User: The target is a bacterial peptidase C39 domain-containing protein: MISNVPFYAQEAYQCGPASLAGVMNYWKVNITPDDIAKEIYSKSAKGTLNIDMVIYPQKKGLLAEQYSGNMQDLKKNIDSGYPLIVLVDYGFWAVQANHFMVVVGYNEDGVIVNSGKDKGKFISEGDFIKTWEKTKFWTLLIKRK

The starting minibinder is: NELEEFIKAHPKAKEPIVKYVLYQRKNPGVSPDSPESKKILREVFKGLGLSEKDFKDKKKREEMVKLLKKFKDDVQYQQ

Predicted complex (target, then binder):
């Protein structure tokens, strides 16, 4: 459990910048969700691209890597003090509803996240995996060089 | 990933490439020679610093389409 990841409660279309700001401030880079949103909004996607979520912290001097994660990887990173940003899809059938959020902890039953308006929200492992697999387990690890 | 490295090398091509990939996903089976496909592909060539002569070369367009198809699943986003 990582208890000191800053939380920025934001509307859904700013969840990427809010997630990024929380993790980047955890690593002592002073930045706001609005600063990030001004720089990484994509006109083509009408939102936040996974590509920019990776490149932005790299430009600010942090290490950042996107990859397909799993629960073993997630637990290892959390135990080491590394919060993770994930992309989940709350959609159904042909409706896609992607959402960036920060994994800050886990227990034997699931994960603990900062998501949207909710700080420290519990999600069961089954529900988490169900939505995470729809983005091919998209995961972003950010840390100091 | 391959798209990430490509975009870092060619930052002006990011938006046109994203636009092309998303257009193809929304219109499966659309010809790369269709008017809208070519319109967006021209923007990709311009973002890469390639000339109108390069764009009018059918072989170069076909090679570019083949490259962009590799990125089909690499673009994800939240609105």
């Amino acid at each position: 459990m990582i208890s000191n990841v800053p939380f920025y409660a934001q509307e859904a279309y700013q969840c990427g910048p809010a997630s990024l700001a929380g993790v980047m401030n955890y690593w002592k880079v002073n930045i706001t969700p609005d600063d990030i949103a001004k720089e990484i909004y994509s006109k083509s996607a009408k939102g936040t691209l996974n590509i920019d979520m990776v490149i932005y912290p790299q430009k600010k001097g942090l290490l950042a890597e996107q990859y397909s994660g799993n629960m073993q990887d997630l637990k290892k990173n959390i135990d080491s003090g590394y919060p993770l940003i994930v992309l989940v899809d709350y959609g159904f059938w042909a409706v896609q509803a992607n959402h960036f959020m920060v994994v800050v902890g886990y227990n034997e039953d699931g994960v603990i996240v900062n998501s949207g308006k909710d700080k420290g929200k519990f999600i069961s492992e089954g529900d988490f995996i169900k939505t995470w697999e729809k983005t091919k387990f998209w995961t972003l690890l950010i840390k100091r060089k | 990933n391959e798209l990430e490295e490509f975009i870092k090398a060619h930052p002006k091509a990011k938006e046109p490439i994203v636009k092309y990939v998303l257009y193809q996903r929304k219109n499966p089976g659309v010809s790369p020679d269709s008017p809208e496909s070519k319109k967006i592909l021209r923007e990709v060539f311009k973002g890469l610093g390639l000339s109108e002569k390069d764009f009018k070369d059918k072989k170069k367009r076909e090679e570019m389409v083949k490259l962009l198809k590799k990125f089909k699943d690499d673009v994800q986003y939240q609105q």

All structures and binding effects here are model predictions, so experiments might show something different.

After K8M/Q78M, how well does this binder bind?

Advisor: Probably far less well than before. Binder K8 originally hydrogen-bonds to target Q58, while Q78 lies against target C15, N98 and F100. The mutant has no reliable modelled placement, and neither replacement can be blamed alone.

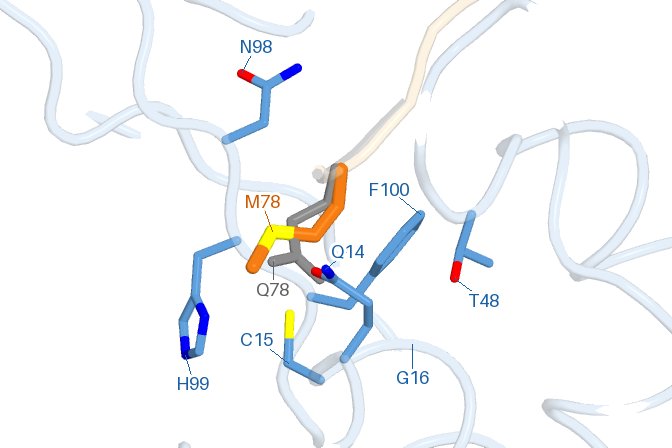
Q78M near target C15, N98 and F100, with the old side chain gray, the new one orange and target residues blue. Throughout, dashed lines are the polar contacts of just the one model drawn; the text counts only contacts that most of the models share.

User: Is binding lost with Q78E?

Advisor: No, the prediction is a gain, and this becomes the working design. E78 keeps the glutamine's contacts and adds hydrogen bonds to target H99 and the backbone of G16 and F100. A carboxylate accepts hydrogen bonds well, which likely suits this site.

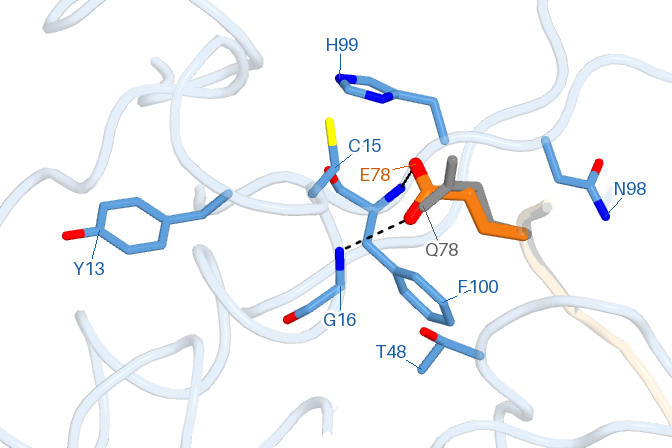
Q78E near target G16, H99 and F100.

User: Does E4I/D73E disrupt association with the target?

Advisor: No, predicted association is promoted, and both replacements carry forward. Binder I4 gives up hydrogen bonds to target Q58 and Q66 but touches I51 as well as V54 and I55. Binder I7 also reaches I51, while position 73 loses its salt bridge to target K136. Better hydrophobic packing may outweigh the polar losses, though neither replacement is isolated.

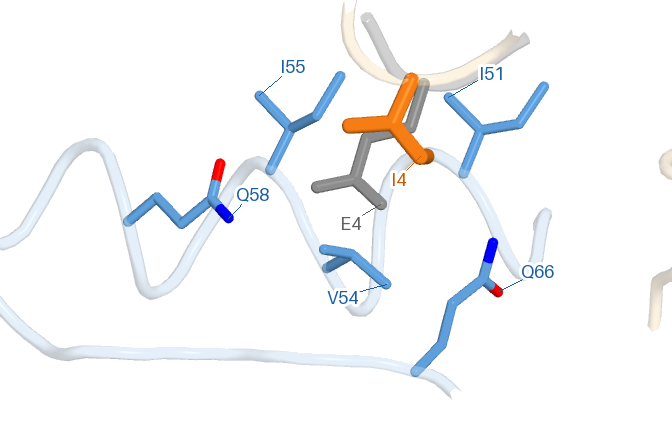
E4I near target I51, V54 and I55.

User: Is I4Y/E78L predicted to strengthen or weaken binding?

Advisor: To weaken it greatly, with no dependable bound structure. Leucine cannot make E78's side-chain hydrogen bonds, and tyrosine may be too bulky where I4 meets target I51, V54 and I55. Either could be responsible.

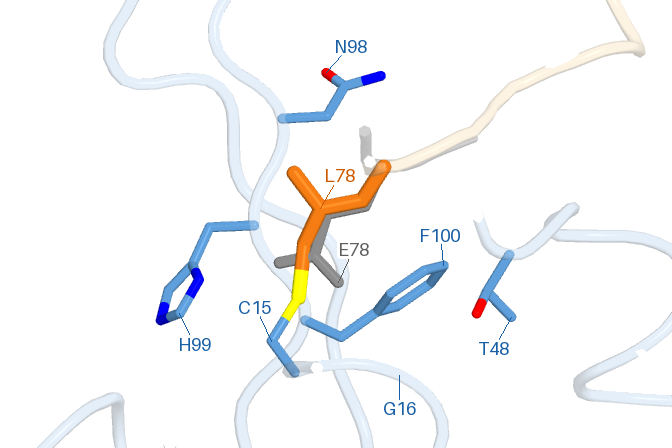
E78L near target C15, H99 and F100.

User: Does K14V/Y77F still hold onto the target as well?

Advisor: No, it is expected to hold on far less well. Binder V14 loses the salt bridge to target D52 and only grazes L49. F77 keeps the tyrosine's contacts with target A45, L49 and N98. That points toward position 14, without clearing the missing hydroxyl.

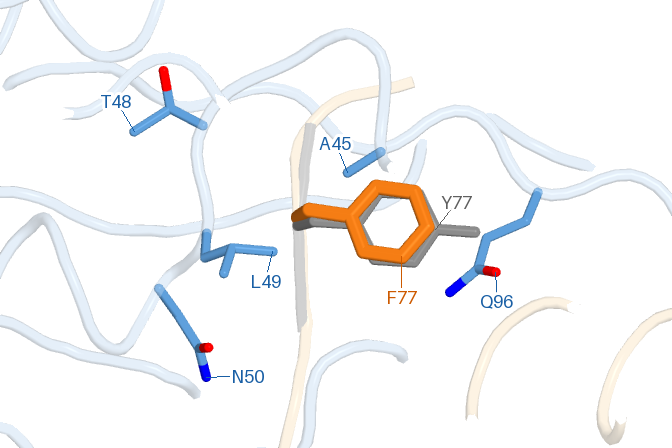
Y77F near target A45 and L49.

User: How well does the binder do after D74E?

Advisor: It probably binds about as well as before, and D74 stays. Both residues hydrogen-bond to target N50 through their backbone, so side-chain length seems to matter little.

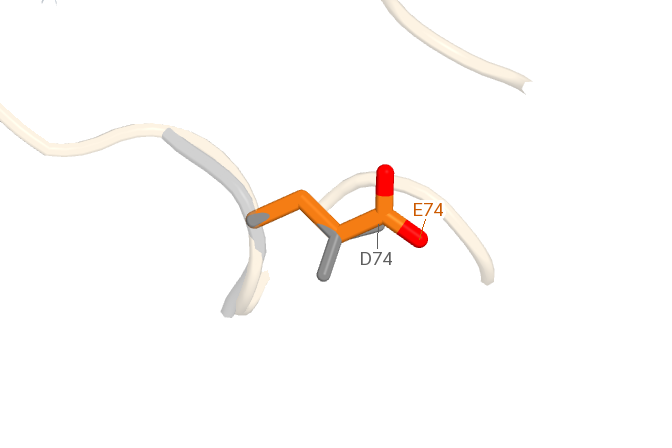
D74E, with no target residue close enough to draw.

User: Is binding lost with L3Y?

Advisor: Yes, predicted binding declines sharply. Binder Y3 still touches target I51, but I4 and I7 both lose target I55. The larger ring may shift the first helix along this hydrophobic patch.

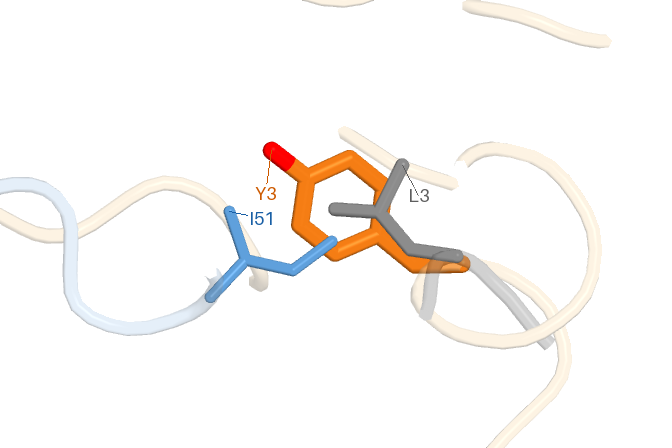
L3Y beside target I51.

User: Does V75M disrupt association?

Advisor: Yes, association is predicted to suffer. Binder V75 only brushes target L49, N50 and I51. Methionine settles against L49, but binder E15 loses its backbone hydrogen bond to target S44. The longer side chain may nudge the second helix aside.

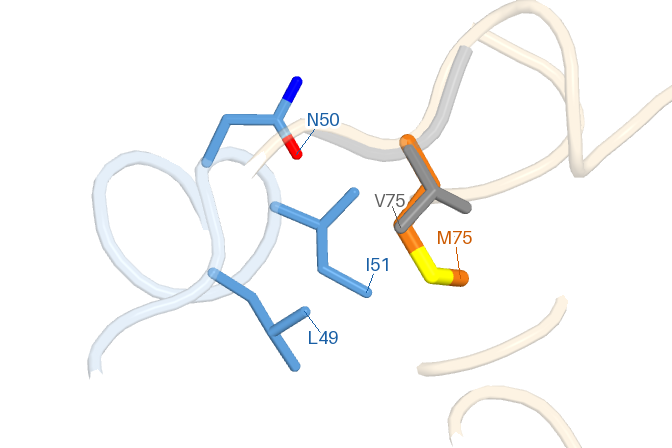
V75M near target L49, N50 and I51.

User: Should E78P strengthen or weaken binding?

Advisor: It is predicted to weaken it severely, leaving no trustworthy placement. Proline removes the carboxylate and the backbone NH, so it likely compromises both the bonds around target H99 and the backbone pairing with T48.

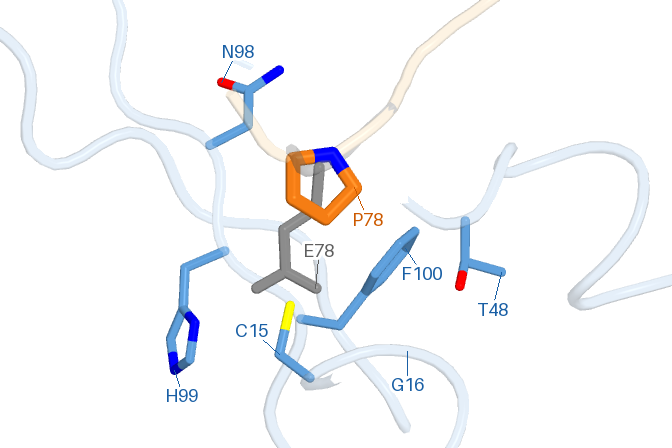
E78P near target T48, H99 and F100.

User: Does K8R/E15R hold on as well as the working design?

Advisor: No, its modelled hold is much weaker. Binder R8 touches target I55 and Q58 but loses the Q58 hydrogen bond. R15 has no lasting contact, whereas E15 hydrogen-bonds to target S42 and S44. Losing that anchor plausibly hurts, though R8 may contribute.

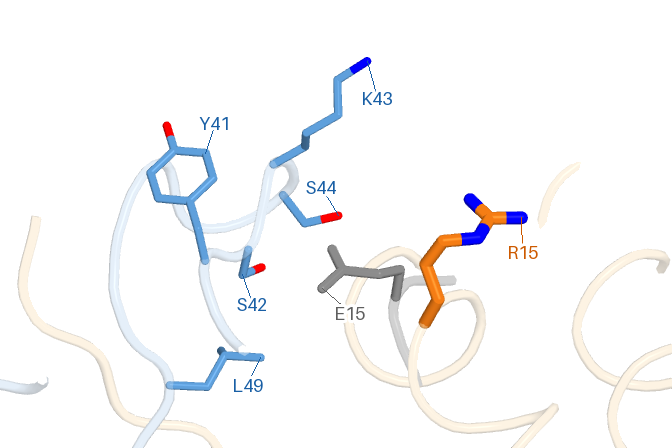
E15R near target S42, K43 and S44.

User: After I4L, how well does it bind?

Advisor: Probably less well. Binder L4 keeps target V54 and I55 but loses I51, and binder I7 loses I55. The two side chains are equally large, so isoleucine's branching apparently fits better.

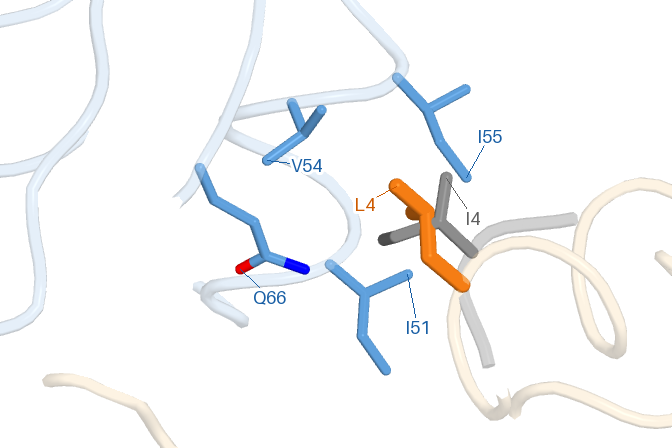
I4L near target I51, V54 and I55.

User: Is binding lost with M64I/Q79S?

Advisor: No, predicted binding improves, and both replacements join the working design. Binder position 64 makes no consistent target contact before or after. S79 gives up the glutamine's hydrogen bond to the backbone of target A45 and only skims A45, K46 and G47. These contacts don't explain the gain.

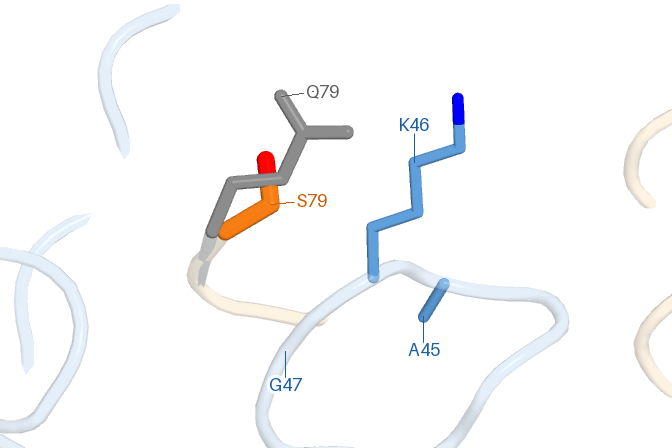
Q79S near target A45, K46 and G47.

User: Does L3Y/K14Q disrupt association?

Advisor: Yes, the predicted association is weaker. Binder Q14 still touches target L49, but the salt bridge to D52 becomes a hydrogen bond. Y3 stays on target I51, and binder I7 again loses I55. L3Y is already unfavorable alone, so the cost of K14Q is unclear.

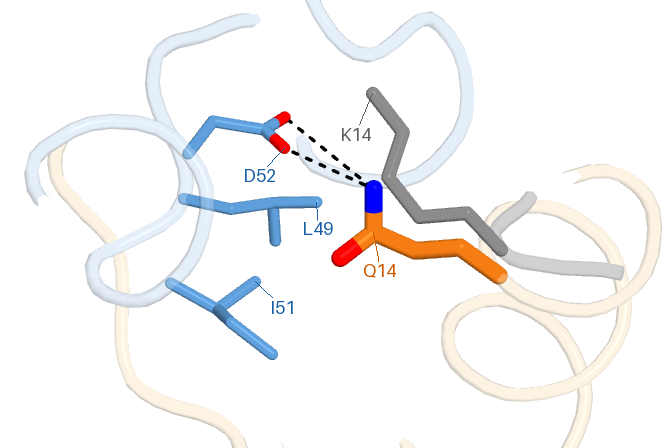
K14Q near target L49 and D52.

User: Is K14S expected to strengthen or weaken binding?

Advisor: To weaken it. Serine makes no stable contact where lysine reaches target L49 and D52, and binder E15 and V18 lose some contact with the target's S42–S44 loop. Lysine's length and charge together seem to steady the second helix.

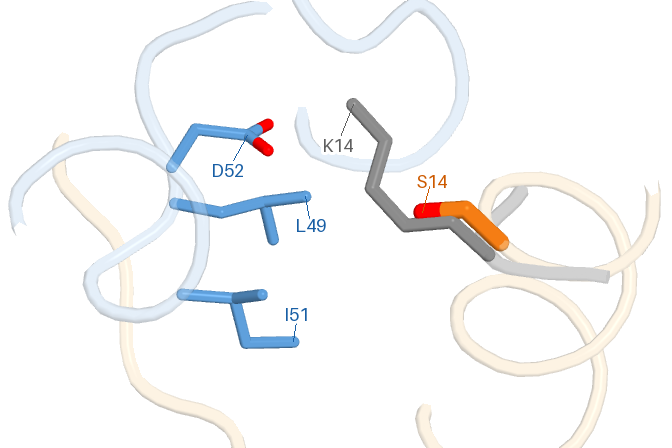
K14S near target L49 and D52.

User: Does E78K still hold on as well?

Advisor: No, it is predicted to hold on less well. Binder K78 keeps the backbone pairing with target T48 and touches C15 and F100, but the hydrogen bonds to G16, H99 and F100 vanish. Lysine's ammonium group only donates, and this site appears to favor an acceptor.

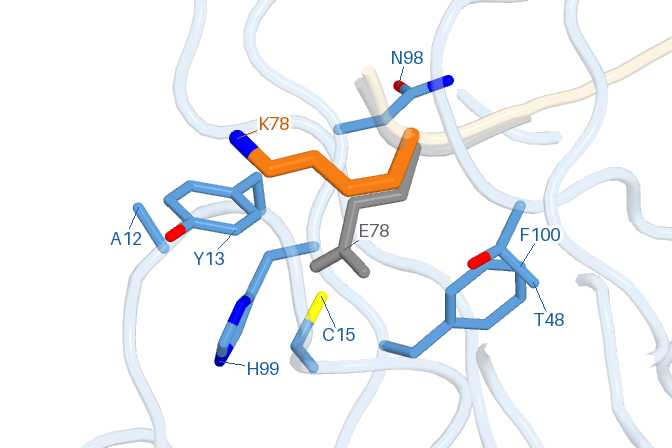
E78K near target C15, T48, H99 and F100.

User: How well does it bind after Q76K/S79Q?

Advisor: Probably about as well, so the working design is unchanged. Binder K76 keeps the hydrogen bonds to target N50 and T135, while its packing shifts from T135 to W138. Q79 regains its bond to target A45. The replacements could each be neutral or could offset each other.

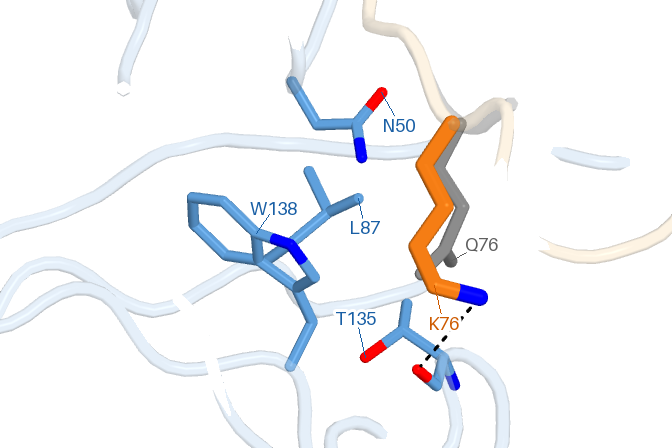
Q76K near target N50, L87, T135 and W138.

User: Is binding lost with I4L/Q76L?

Advisor: Yes, computed binding declines. Binder L76 keeps target N50 and L87 but loses T135, hydrogen bond included. L4 retains target I51 this time, yet binder I7 again loses I55. Since I4L is unfavorable alone, the share of Q76L is uncertain.

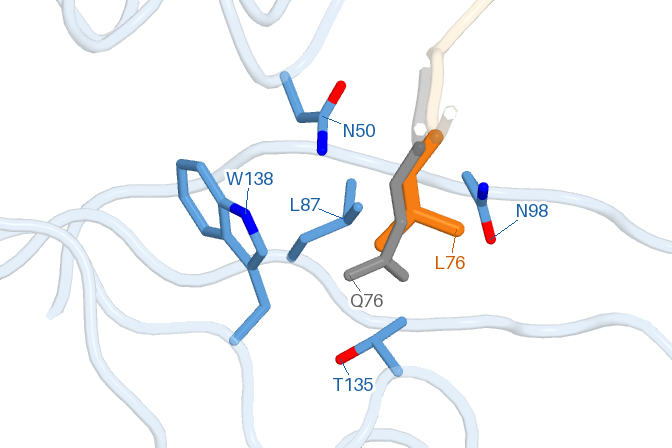
Q76L near target N50, L87 and T135.

User: Does E15R/Q76M disrupt association?

Advisor: Yes, it does in the prediction. Binder M76 gains contact with target W138 but cannot hydrogen-bond to the T135 backbone. R15 again loses target S42 and S44, and binder K14 and V18 lose some packing. This casts further suspicion on E15R without isolating it.

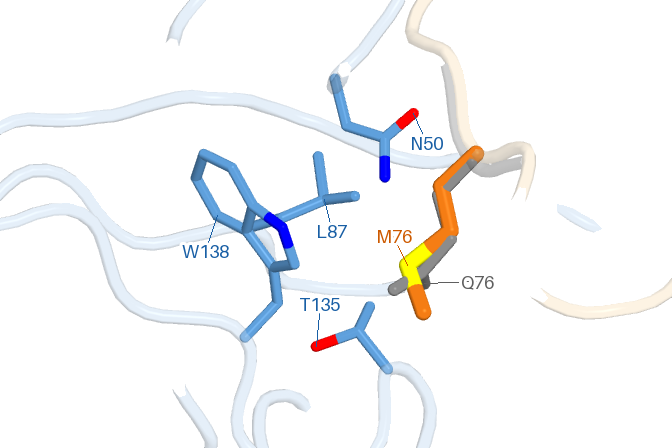
Q76M near target L87, T135 and W138.

User: Which design comes out best?

Advisor: The one carrying E4I/M64I/D73E/Q78E/Q79S, which has a confidently modelled interface and is predicted to bind far better than the start: NELIEFIKAHPKAKEPIVKYVLYQRKNPGVSPDSPESKKILREVFKGLGLSEKDFKDKKKREEIVKLLKKFKEDVQYES

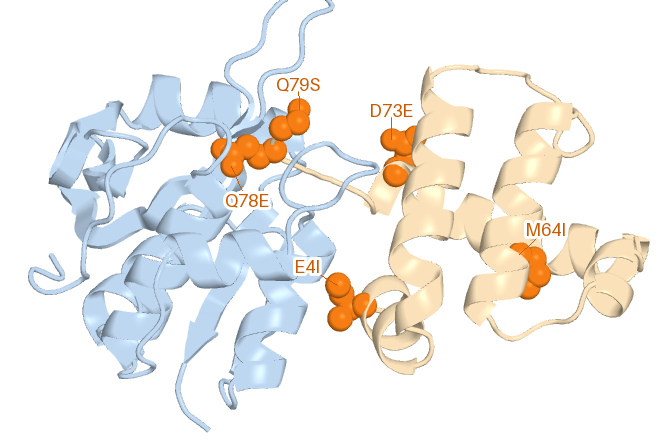
The final complex, with the target pale blue, the binder pale orange and side chains that differ from the start as orange spheres.

User: What does this target want from a binder?

Advisor: The predictions favor glutamate at binder position 78, accepting hydrogen bonds from target G16, H99 and F100, while the binder backbone pairs with target T48 and N50. Nearby, Y77 covers target A45 and L49, and position 76 seems to suit a long polar side chain that reaches the T135 backbone.

On the first helix, they favor aliphatic L3, I4 and I7 against target I51, V54 and I55, with K8 bonding to target Q58. On the second, they favor a long, positive K14 for target D52 and an acidic E15 for target S42 and S44. Binder position 74 tolerates either acidic residue.

They disfavor proline or lysine at binder position 78, tyrosine at 3, leucine at 4, a short side chain at 14 and methionine at 75. Arginine at 15 and hydrophobic residues at 76 or 78 also look unfavorable, though they appear only alongside other replacements.